There is one residue on this target that both antibody chains reach for: a helical glutamate, carrying its negative charge in the middle of the contact surface. The target is an ABM domain-containing protein from Neptunomonas, and the binder is an antibody Fv. All the structures here are modelled, and each effect comes from comparing a structure prediction model's interface scores, not from an experiment. Numbering runs sequentially along each chain shown.

Target: MTGVVEVVTFRLAEGFTEMDVAKTCEGINTLLETQAGFQYRSQSHDGKGNWFDIIYWENMQAAHAGSAVFMEHPAGKALCTLIDENTCVVRHMPVLTSTMACEASNQSA

Starting binder: VH: EVKLQESGGGLVQPGGSMKLSCVASGFDFSEASMSWVRQSPEKGLEWVAEILPAGFGGATHYAESVKGKFIISRDDSKSRLYLQMNSLRAEDTGIYYCVLYVYTGTLRIYWGQGTSVTVSS VL: DIQLTQSPAFMAASPGEKVTITCSVSSSRIMGNLHWYQQKSETSPKPWIYGNSFLFSGVPVRFSGSGSGTSYSLTISSMEAEDAATYYCQQFHNDIRTFGGGTKLEIK

Modelled complex:
């Protein structure tokens, strides 16, 4: 099964800051952890006002179902209200290759 | 399995009040968002109000047509959703459905069978 | 408030015909968060399509949803008698939901 990466890029609507976005993170991460096929989320920005939300899913169906839940759930809507809608771009792409730095363990006590 | 059952409908005079109830089972009620949707032959389906989970402040939202007249509320300990309807008018006549939004795994939306409300003199 | 306009309000189709029902939205801000419901006489509406294009469980694969921006469609690739029903689109944006006026689809 090929994994899928979701890449969301956006700028904030006028009047919102990095602190406003930070307030949405716990709710969104909790929501995503309950979603079937969710693997990983990373949110970042480039310091120039461009934000990047990157989410890995087990497959395309999981990504699409997760997007539908995100649009309906209060946690997802809290972030959506901060986004300048005209700047928001969403892509879902099959993962062609991936690697991760090897650690001594994939778990900790 | 999720089950929803509305009650409290009936005949009421214009200007009167009525309280609808919806009892839910088969899921974690505290994590769900819930709404009331009404239906009439003249207007079709019309969303009325929505209440969010307590984890999101239990925030309420209303259609403009019912603001100031209707109050949505929930009692998570009894798995019940309520709609207090005041200052009723003929245009409030219809079938009132409770609607449940469940997010675990994927989006699921559940509707009850509805309770009939008639506002007539 | 975001207004939804469905067209046609009424149509009939023969078995095997392709059916397209449209939903026009007054704002592109819904970002594809558009659902479709099927309702048959004397029953509550059934969730049919969510997030523009995703079928709810149990919905026949002959149904599809598409669109973006301000224009959305529900399509039946080959009409069957059991598809006769009223179809409603519904959007959810800014904590407000609105429904279209419905499209009544009958079998010829």
């Amino acid at each position: 099964m090929t994994g899928v990466v979701e890449v969301v890029t956006f700028r904030l609507a006028e009047g919102f800051t990095e602190m406003d976005v930070a307030k949405t993170c716990e709710g969104i991460n909790t929501l995503l952890e309950t979603q079937a096929g969710f693997q990983y989320r990373s949110q970042s920005h480039d310091g120039k006002g461009n934000w990047f939300d990157i989410i890995y899913w087990e497959n395309m169906q999981a990504a699409h179902a997760g997007s539908a839940v995100f649009m309906e759930h209060p946690a997802g809507k809290a972030l959506c209200t901060l986004i300048d809608e005209n700047t928001c771009v969403v892509r879902h792409m099959p993962v062609l290759t991936s690697t991760m730095a090897c650690e001594a363990s994939n778990q900790s006590a | 399995e999720v089950k929803l059952q509305e009650s409290g409908g009936g005949l009421v005079q214009p200007g009167g009040s009525m309280k609808l109830s919806c009892v839910a089972s088969g899921f974690d009620f505290s994590e769900a968002s819930m709404s009331w949707v009404r239906q009439s032959p003249e207007k079709g389906l019309e969303w009325v109000a929505e209440i969010l989970p307590a984890g999101f402040g239990g925030a309420t939202h209303y259609a403009e047509s019912v603001k100031g007249k209707f109050i949505i509320s929930r009692d998570d300990s009894k798995s019940r959703l309520y709609l207090q309807m005041n200052s009723l008018r003929a245009e409030d006549t219809g079938i009132y459905y409770c609607v449940l939004y469940v997010y675990t795994g994927t989006l699921r939306i559940y509707w009850g069978q509805g309770t009939s409300v008639t506002v007539s003199s | 408030d975001i207004q939804l306009t469905q067209s046609p309000a009424f149509m009939a189709a023969s078995p095997g015909e392709k059916v397209t029902i449209t939903c026009s939205v007054s704002s592109s801000r819904i970002m594809g968060n558009l659902h479709w419901y099927q309702q048959k006489s004397e029953t509550s509406p059934k969730p049919w399509i969510y997030g523009n294009s995703f079928l709810f469980s149990g919905v026949p694969v002959r149904f599809s949803g598409s669109g973006s921006g301000t224009s959305y469609s529900l399509t039946i690739s080959s009409m069957e008698a059991e598809d006769a029903a009223t179809y409603y689109c519904q959007q959810f944006h800014n904590d407000i939901r609105t429904f279209g006026g419905g499209t009544k689809l009958e079998i010829k």

That glutamate is target Glu72. In the starting model, light-chain Arg97 forms a salt bridge with it, light-chain His35 hydrogen-bonds to it, and heavy-chain Tyr103 and Leu107 lie against it. Nearby are target Lys77, which is positive, and the smaller, greasier Ala68 and Met71. The starting binder is our first running best.

## Design 1: heavy-chain 103 and 107, light-chain 54

We make three substitutions: heavy-chain Tyr103→Arg and Leu107→Ile in CDR-H3, and light-chain Phe54→Gly in CDR-L2. Tyr103 covers target Val69, Glu72 and His73, and its backbone hydrogen-bonds to Gln35. Leu107 rests on Glu72, and Phe54 on His64.

In terms of binding the target, this trio presumably makes the binder far inferior to the running best, which stays. The model can't place the new interface reliably, so there are no contacts to interpret. Lost packing surface may contribute, since glycine has no side chain to cover His64, but the three effects can't be separated.

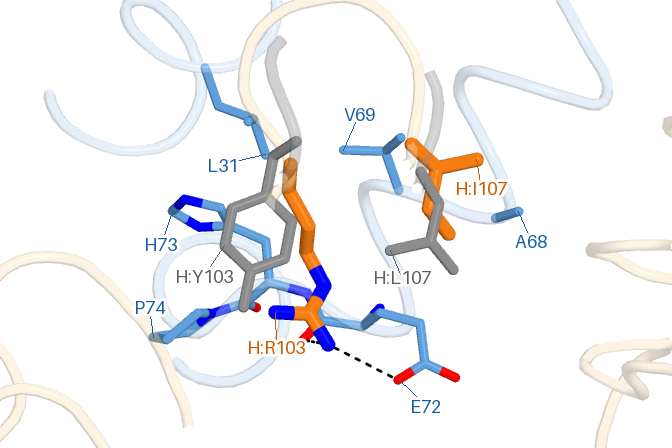
Heavy-chain Tyr103→Arg and Leu107→Ile near target Val69, Glu72 and His73, with the old side chains gray, the new ones orange and the target's residues blue. Only one of the repeated predictions is pictured each time, with dashes for its possible hydrogen bonds; the text goes by what most predictions agree on, which may be fewer bonds.

## Design 2: light-chain 30

Next is a single substitution in CDR-L1, light-chain Ile30→Arg. Ile30 only grazes target Met71.

With Arg30 in place, the binder plausibly binds the target better, and this becomes the running best. The arginine side chain hydrogen-bonds to the backbone of target Asn86 and Cys88, while its own backbone bonds to Glu85. Neighboring light-chain Met31 now lies against Met71, Cys80 and Ile83. The likely reason is that arginine's side chain can hydrogen-bond and isoleucine's can't.

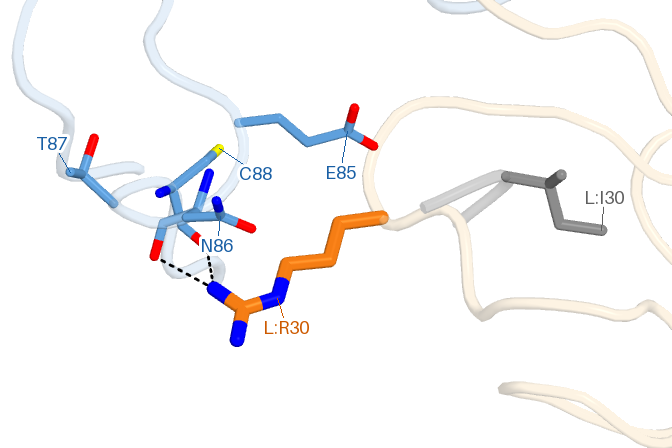
Light-chain Ile30→Arg beside target Glu85, Asn86 and Cys88, with the old binder laid onto the new pose.

## Design 3: light-chain 97

Now light-chain Arg97→Lys, in CDR-L3. Arg97 holds the salt bridge to target Glu72.

The outcome for this substitution: a binder likely looser than the running best, so it isn't kept. Lys97 has only a faint contact with Glu72. Light-chain Arg29 does gain a salt bridge to Glu85, yet that doesn't compensate. Lysine keeps the positive charge, so charge alone seems insufficient; arginine's greater hydrogen-bonding capacity may matter.

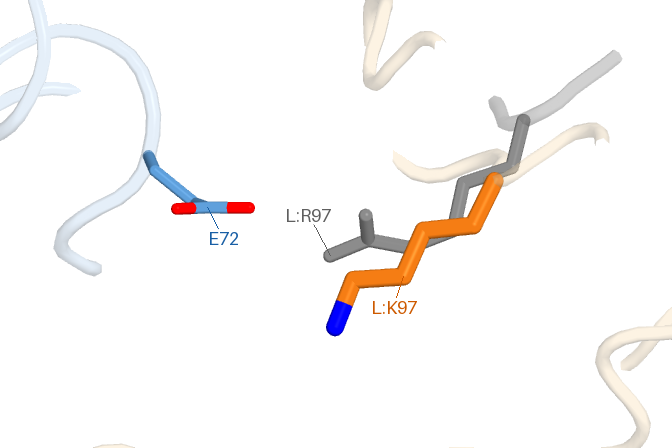
Light-chain Arg97→Lys facing target Glu72.

## Design 4: light-chain 33 and 51

Two light-chain substitutions come together: Asn33→Ser in CDR-L1 and Gly51→Ala in CDR-L2. The Asn33 side chain hydrogen-bonds to the backbone of target Ala68 and also to Glu72. Gly51 has little contact with Ala68.

Binding with this pair is predicted to worsen, and the running best stands. Ser33 loses both hydrogen bonds, while Ala51 settles against Ala68. Serine's shorter side chain probably can't replace asparagine's, although the pairing leaves some doubt.

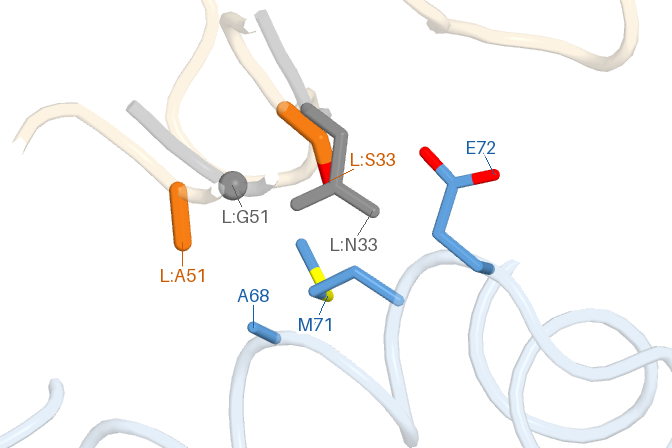
Light-chain Asn33→Ser and Gly51→Ala near target Ala68, Met71 and Glu72.

## Design 5: heavy-chain 33 and light-chain 93

Here are heavy-chain Ser33→Thr, in CDR-H1, and light-chain His93→Tyr, in CDR-L3. Ser33 is only marginally in contact with target Pro74. His93 hydrogen-bonds to Glu85 and lies against it.

In this variant, the predicted interaction with the target is about preserved, and the running best is unchanged. Tyr93 keeps both kinds of contact with Glu85, and Thr33 stays marginal. Histidine and tyrosine are both aromatic and can both hydrogen-bond, which may be why the swap is tolerated.

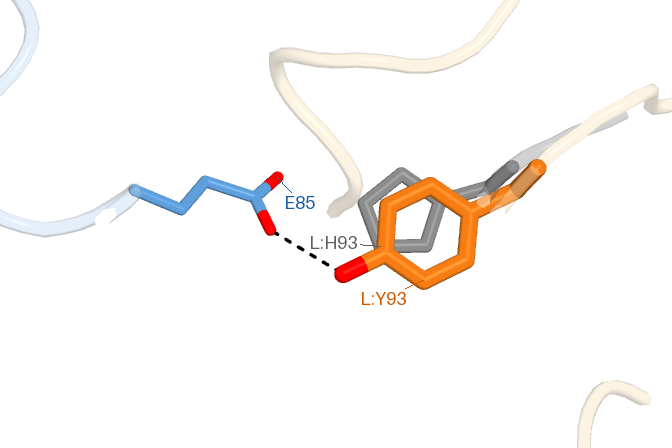
Light-chain His93→Tyr beside target Glu85.

## Design 6: light-chain 33, 50 and 95

Three light-chain substitutions: Asn33→Pro, Tyr50→Lys and Asp95→Glu. Asn33 has its hydrogen bonds to target Ala68 and Glu72, framework Tyr50 covers Ala68, and Asp95 forms a salt bridge with Lys77.

In terms of binding the target, the trio presumably makes the binder inferior to the running best, so we leave it behind. Pro33 still touches Ala68, Met71 and Glu72, but without hydrogen bonds. Lys50 has no steady contact, and Glu95 stays near Lys77 without the salt bridge. Proline's side chain has no polar group to offer, a plausible part of the loss, though not an isolated one.

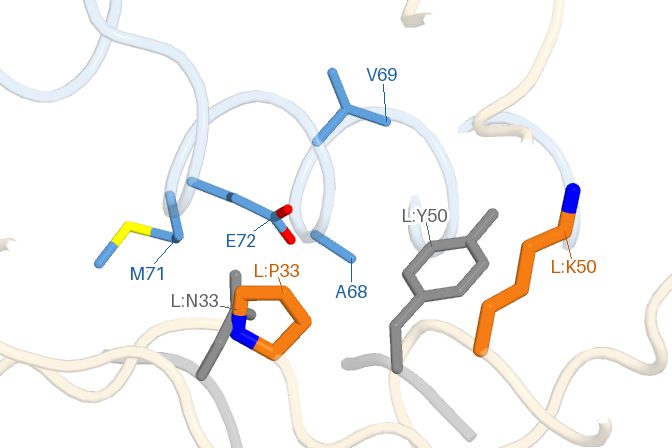
Light-chain Asn33→Pro and Tyr50→Lys near target Ala68, Met71 and Glu72.

## Design 7: heavy-chain 101, light-chain 54 and 92

We combine heavy-chain Tyr101→Arg with light-chain Phe54→Trp and Phe92→Ile. Tyr101 just reaches target Glu72, Phe54 covers His64 and Ala65, and Phe92 lies across Glu72 and Lys77.

With these three in place, the binder plausibly binds the target worse, and the running best remains. Arg101 forms a salt bridge with Glu72, and Trp54 contacts Gln61 and hydrogen-bonds to His64. Ile92, however, nearly loses Lys77. Giving up an aromatic side chain at 92 may outweigh those gains, but the set doesn't prove it.

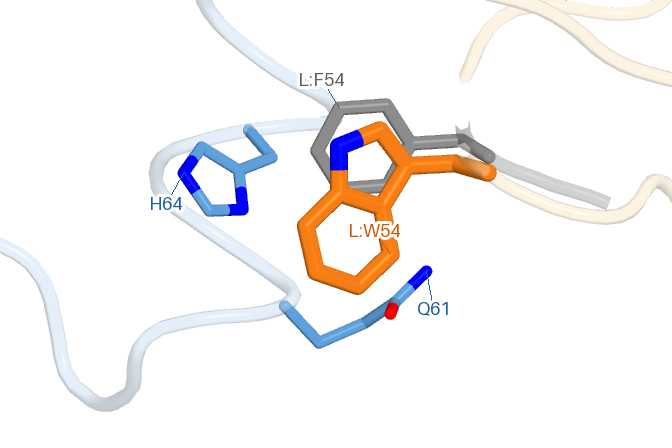
Light-chain Phe54→Trp beside target Gln61 and His64, with the old binder laid onto the new pose.

## Design 8: heavy-chain 33 and 101, light-chain 92

Heavy-chain Tyr101→Arg and light-chain Phe92→Ile return, now with heavy-chain Ser33→Asp. The old residues are as before: Ser33 and Tyr101 marginal, Phe92 against target Glu72 and Lys77.

The outcome for this set: a binder likely looser than the running best, which we keep. Arg101 again pairs with Glu72, Asp33 rests on Pro74, and heavy-chain Glu50 gains a salt bridge to Lys77. Ile92 again makes only light contact. The extra charge pairs evidently don't suffice in the model, and lost aromatic surface at 92 remains a candidate reason.

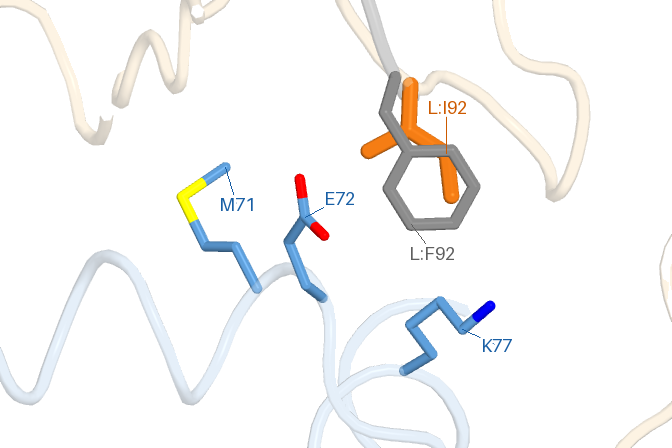
Light-chain Phe92→Ile near target Met71, Glu72 and Lys77.

## Design 9: heavy-chain 52 and 103

Two heavy-chain substitutions: Leu52→Asp in CDR-H2 and Tyr103→Phe in CDR-H3. Leu52 makes slight contact with target Lys77, while Tyr103 covers Glu72, His73 and Pro74.

Binding with this pair is predicted to improve, and it becomes the running best. Asp52 forms a salt bridge with Lys77 and rests on Pro74. Phe103 covers Val69, Glu72 and His73, with a backbone hydrogen bond to Gln35. Opposite charges at 52 and Lys77 offer a likely reason, but the two substitutions arrive together.

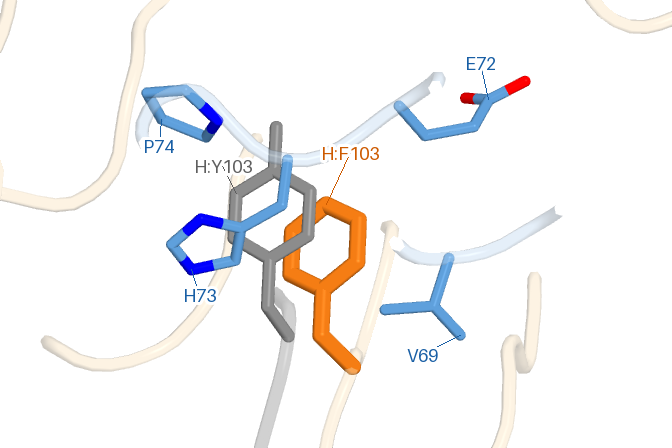
Heavy-chain Tyr103→Phe near target Val69, Glu72, His73 and Pro74.

## Design 10: heavy-chain 103 and 107

We put the tyrosine back, heavy-chain Phe103→Tyr, and add Leu107→Gly. Phe103 has the contacts just described; Leu107 lies against target Glu72.

In this variant, the interaction with the target is predicted to be about preserved, so the running best stays. Tyr103 reproduces Phe103's contacts, while Gly107 keeps only a trace of contact with Val69. Both aromatics seem to suit this surface, and Leu107's side chain looks dispensable here, unless the two effects offset each other.

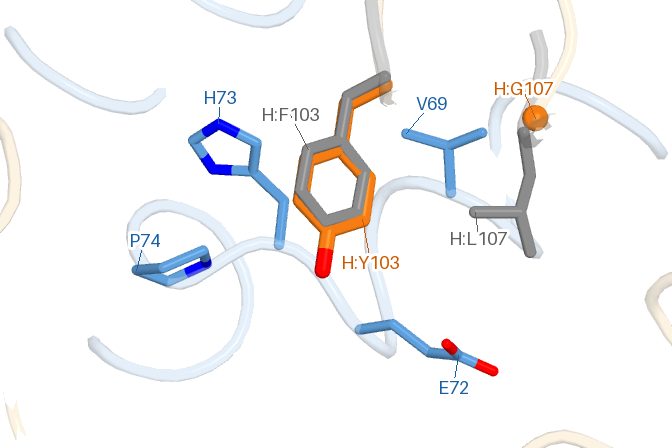
Heavy-chain Phe103→Tyr and Leu107→Gly near target Val69, Glu72, His73 and Pro74.

## Design 11: heavy-chain 52 and 53, light-chain 97

This design carries heavy-chain Asp52→Glu and Pro53→Tyr with light-chain Arg97→Gly. Asp52 has its salt bridge to target Lys77, Pro53 rests on Pro74, and Arg97 pairs with Glu72.

In terms of binding the target, the trio presumably makes the binder far inferior to the running best, which is retained. The model finds no dependable arrangement. Glycine removes the positive charge facing Glu72, a likely contributor, but the three can't be untangled.

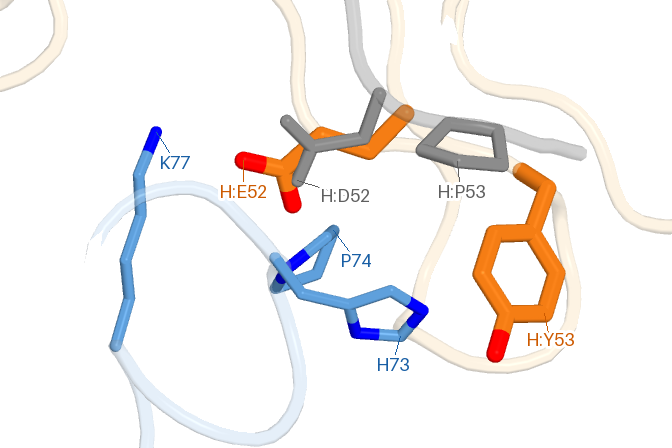
Heavy-chain Asp52→Glu and Pro53→Tyr near target His73, Pro74 and Lys77.

## Design 12: heavy-chain 103

A single substitution, heavy-chain Phe103→Leu. Phe103 covers target Val69, Glu72 and His73 and has its backbone bond to Gln35.

With Leu103 in place, the binder plausibly binds the target about the same, and the running best holds. Leu103 keeps Glu72 and His73 but loses Val69, while heavy-chain Gly105 takes over a backbone bond to Gln35. A greasy side chain may be enough here, aromatic or not.

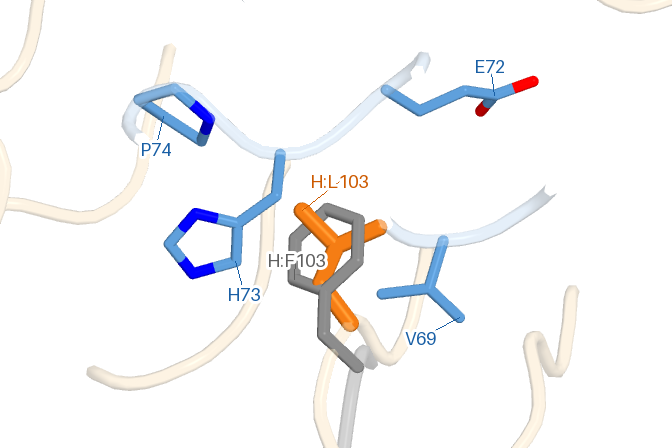
Heavy-chain Phe103→Leu near target Val69, Glu72, His73 and Pro74.

## Design 13: light-chain 29 and 31

In CDR-L1 we make light-chain Arg29→Pro and Met31→Leu. Arg29 scarcely meets target Glu85. Met31 nestles among Cys80, Ile83, Glu85 and Cys88, with a backbone bond to Glu85.

The outcome for this pair: a binder likely tighter than the running best, whose place it takes. Leu31 keeps those contacts and adds Met71; Pro29 remains marginal. A nonpolar side chain suits these mostly nonpolar neighbors, but methionine is nonpolar too, so the contacts explain the gain only partly.

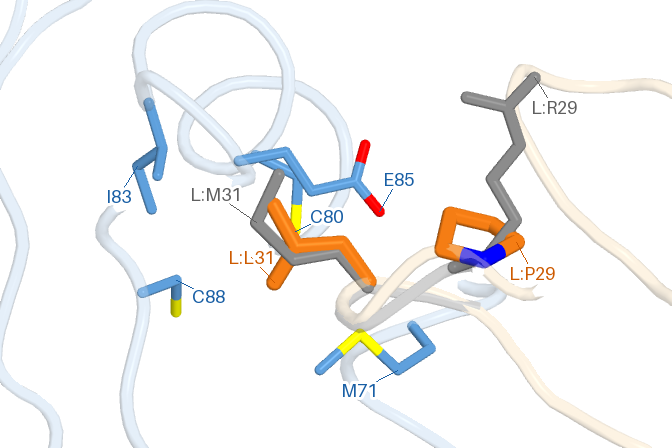
Light-chain Arg29→Pro and Met31→Leu near target Met71, Cys80, Ile83, Glu85 and Cys88.

## Design 14: light-chain 54, 56 and 95

Three light-chain substitutions: Phe54→Asn, Phe56→Ser and Asp95→Asn. Phe54 lies on target His64, Phe56 has no steady contact, and Asp95 forms a salt bridge with Lys77.

Binding with this trio is predicted to improve, and it becomes the running best. Asn54 still covers His64, Ser56 remains out of contact, and Asn95 swaps the salt bridge for a hydrogen bond to Lys77. Heavy-chain Leu107 now meets Ala68 and Glu72, though heavy-chain Glu50 sits close to like-charged Glu72. These contacts don't clearly explain the gain.

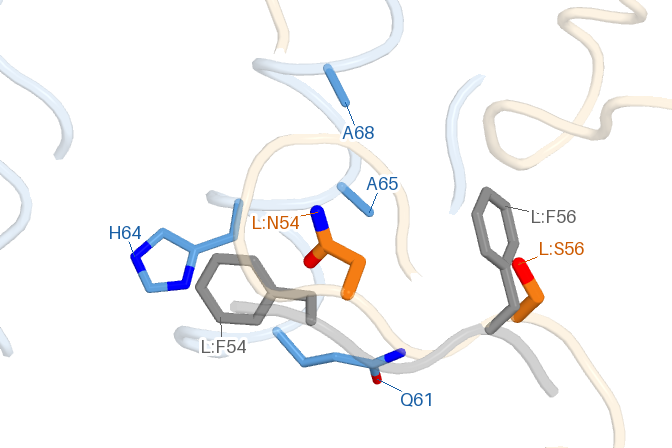
Light-chain Phe54→Asn and Phe56→Ser near target Gln61, His64, Ala65 and Ala68.

## Design 15: light-chain 29 and 30

We try light-chain Pro29→Arg with Arg30→His. Pro29 is marginal near target Glu85; Arg30 makes its side-chain hydrogen bonds to the Asn86 and Cys88 backbone and a backbone bond to Glu85.

In this variant, the interaction with the target is predicted to be about preserved, and the running best stays. His30 keeps the Glu85 contacts but loses the bonds to Asn86 and Cys88. Histidine is also polar, which may help, or Arg29 may compensate.

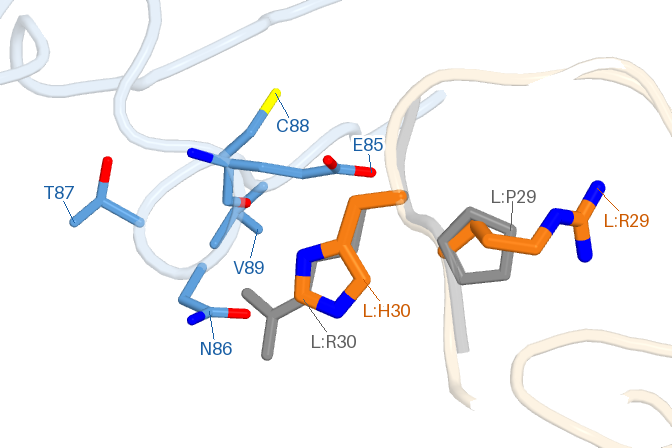
Light-chain Pro29→Arg and Arg30→His near target Glu85, Asn86 and Cys88.

## Design 16: heavy-chain 56

One substitution in CDR-H2, heavy-chain Phe56→His. Phe56 covers target His73, Pro74 and Ala75.

In terms of binding the target, His56 presumably makes the binder about on par with the running best, which we keep. It still covers His73 and Pro74 but gives up Ala75. A shared aromatic ring is the plausible common factor.

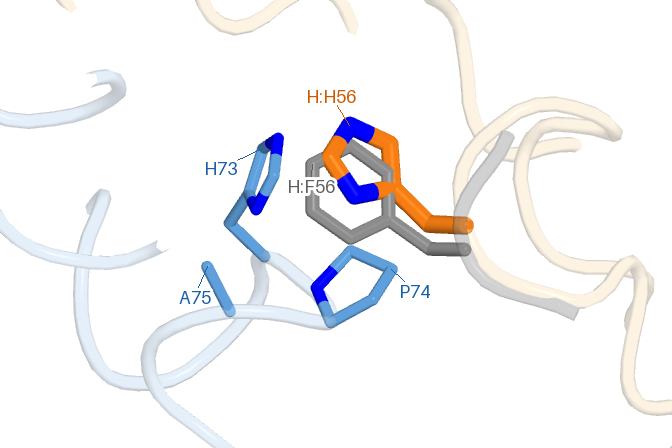
Heavy-chain Phe56→His near target His73, Pro74 and Ala75.

## Design 17: heavy-chain 52 and light-chain 97

Now heavy-chain Asp52→Tyr and light-chain Arg97→Leu. These positions hold the salt bridges to target Lys77 and Glu72, respectively.

With both in place, the binder plausibly binds the target far worse, so the running best is unchanged. No trustworthy interface emerges. Two charged partners become uncharged at once, a likely reason, though we can't divide the loss between them.

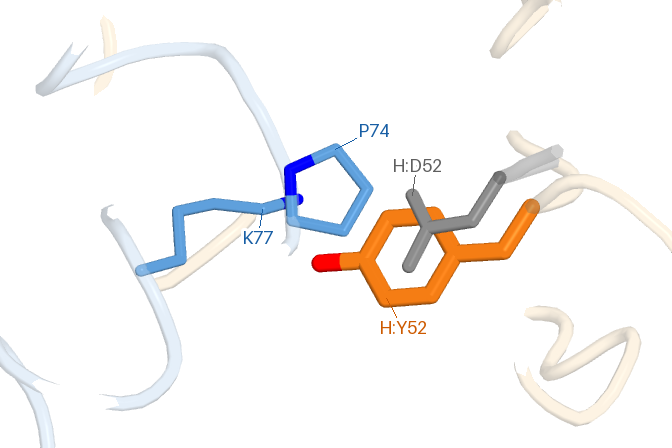
Heavy-chain Asp52→Tyr near target Pro74 and Lys77, with the variant laid onto the earlier design's pose.

## Design 18: heavy-chain 52, light-chain 31 and 32

This design has heavy-chain Asp52→Leu with light-chain Leu31→Val and Gly32→Tyr. Asp52 pairs with target Lys77, Leu31 fills its nonpolar pocket, and Gly32 makes minor contact with Met71.

The outcome for this set: a binder likely far looser than the running best, which remains in place. Leu52 touches Pro74 without the salt bridge, Val31 retains only slight contact with Met71, and Tyr32 finds no steady partner. Lost charge pairing and a smaller side chain at 31 may both contribute.

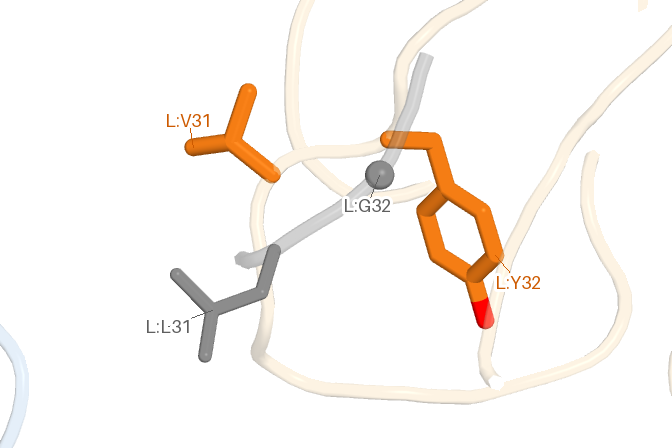
Light-chain Leu31→Val and Gly32→Tyr, with the old binder laid onto the new pose and no target residue close enough to be drawn.

## What this target wants

The overall best is Design 14, predicted to be far better than the starting binder.

Final binder: VH: EVKLQESGGGLVQPGGSMKLSCVASGFDFSEASMSWVRQSPEKGLEWVAEIDPAGFGGATHYAESVKGKFIISRDDSKSRLYLQMNSLRAEDTGIYYCVLYVFTGTLRIYWGQGTSVTVSS VL: DIQLTQSPAFMAASPGEKVTITCSVSSSPRLGNLHWYQQKSETSPKPWIYGNSNLSSGVPVRFSGSGSGTSYSLTISSMEAEDAATYYCQQFHNNIRTFGGGTKLEIK

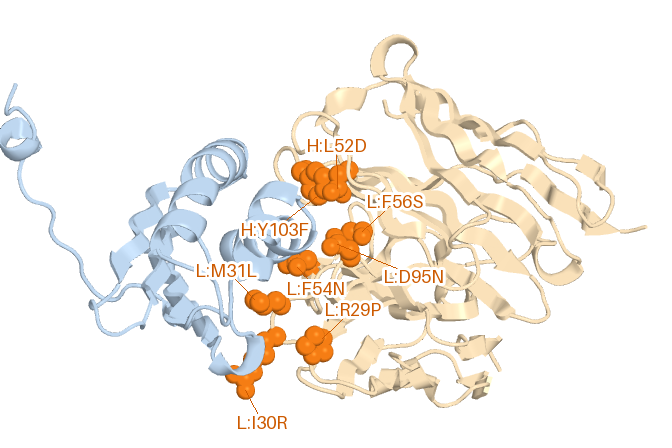
The whole final complex, with the target pale blue, the binder pale orange and the side chains that differ from the start as orange spheres.

So what do the predictions favor? Meet charge with charge. Light-chain 97 wants arginine opposite target Glu72: lysine alone is worse, and glycine and leucine appear only in designs that fare far worse. Heavy-chain 52 favors aspartate opposite Lys77; glutamate, tyrosine and leucine all fare badly there, though always in company.

On the light chain, keep asparagine at 33 for its hydrogen bonds to Ala68 and Glu72. Arginine at 30 clearly beats isoleucine, while histidine is tolerated alongside Arg29. Leucine suits the nonpolar surroundings of 31, and phenylalanine looks preferable to isoleucine at 92, both with the doubt that combined substitutions bring. At 93, histidine or tyrosine can serve Glu85. At 95, asparagine sits well opposite Lys77 in the best design, but its own effect is untested.

On the heavy chain, 103 accepts phenylalanine, tyrosine or leucine, and 56 accepts phenylalanine or histidine. Avoid trading these established contacts for a new salt bridge elsewhere: Arg101 reaches Glu72 twice, and neither design is predicted to gain.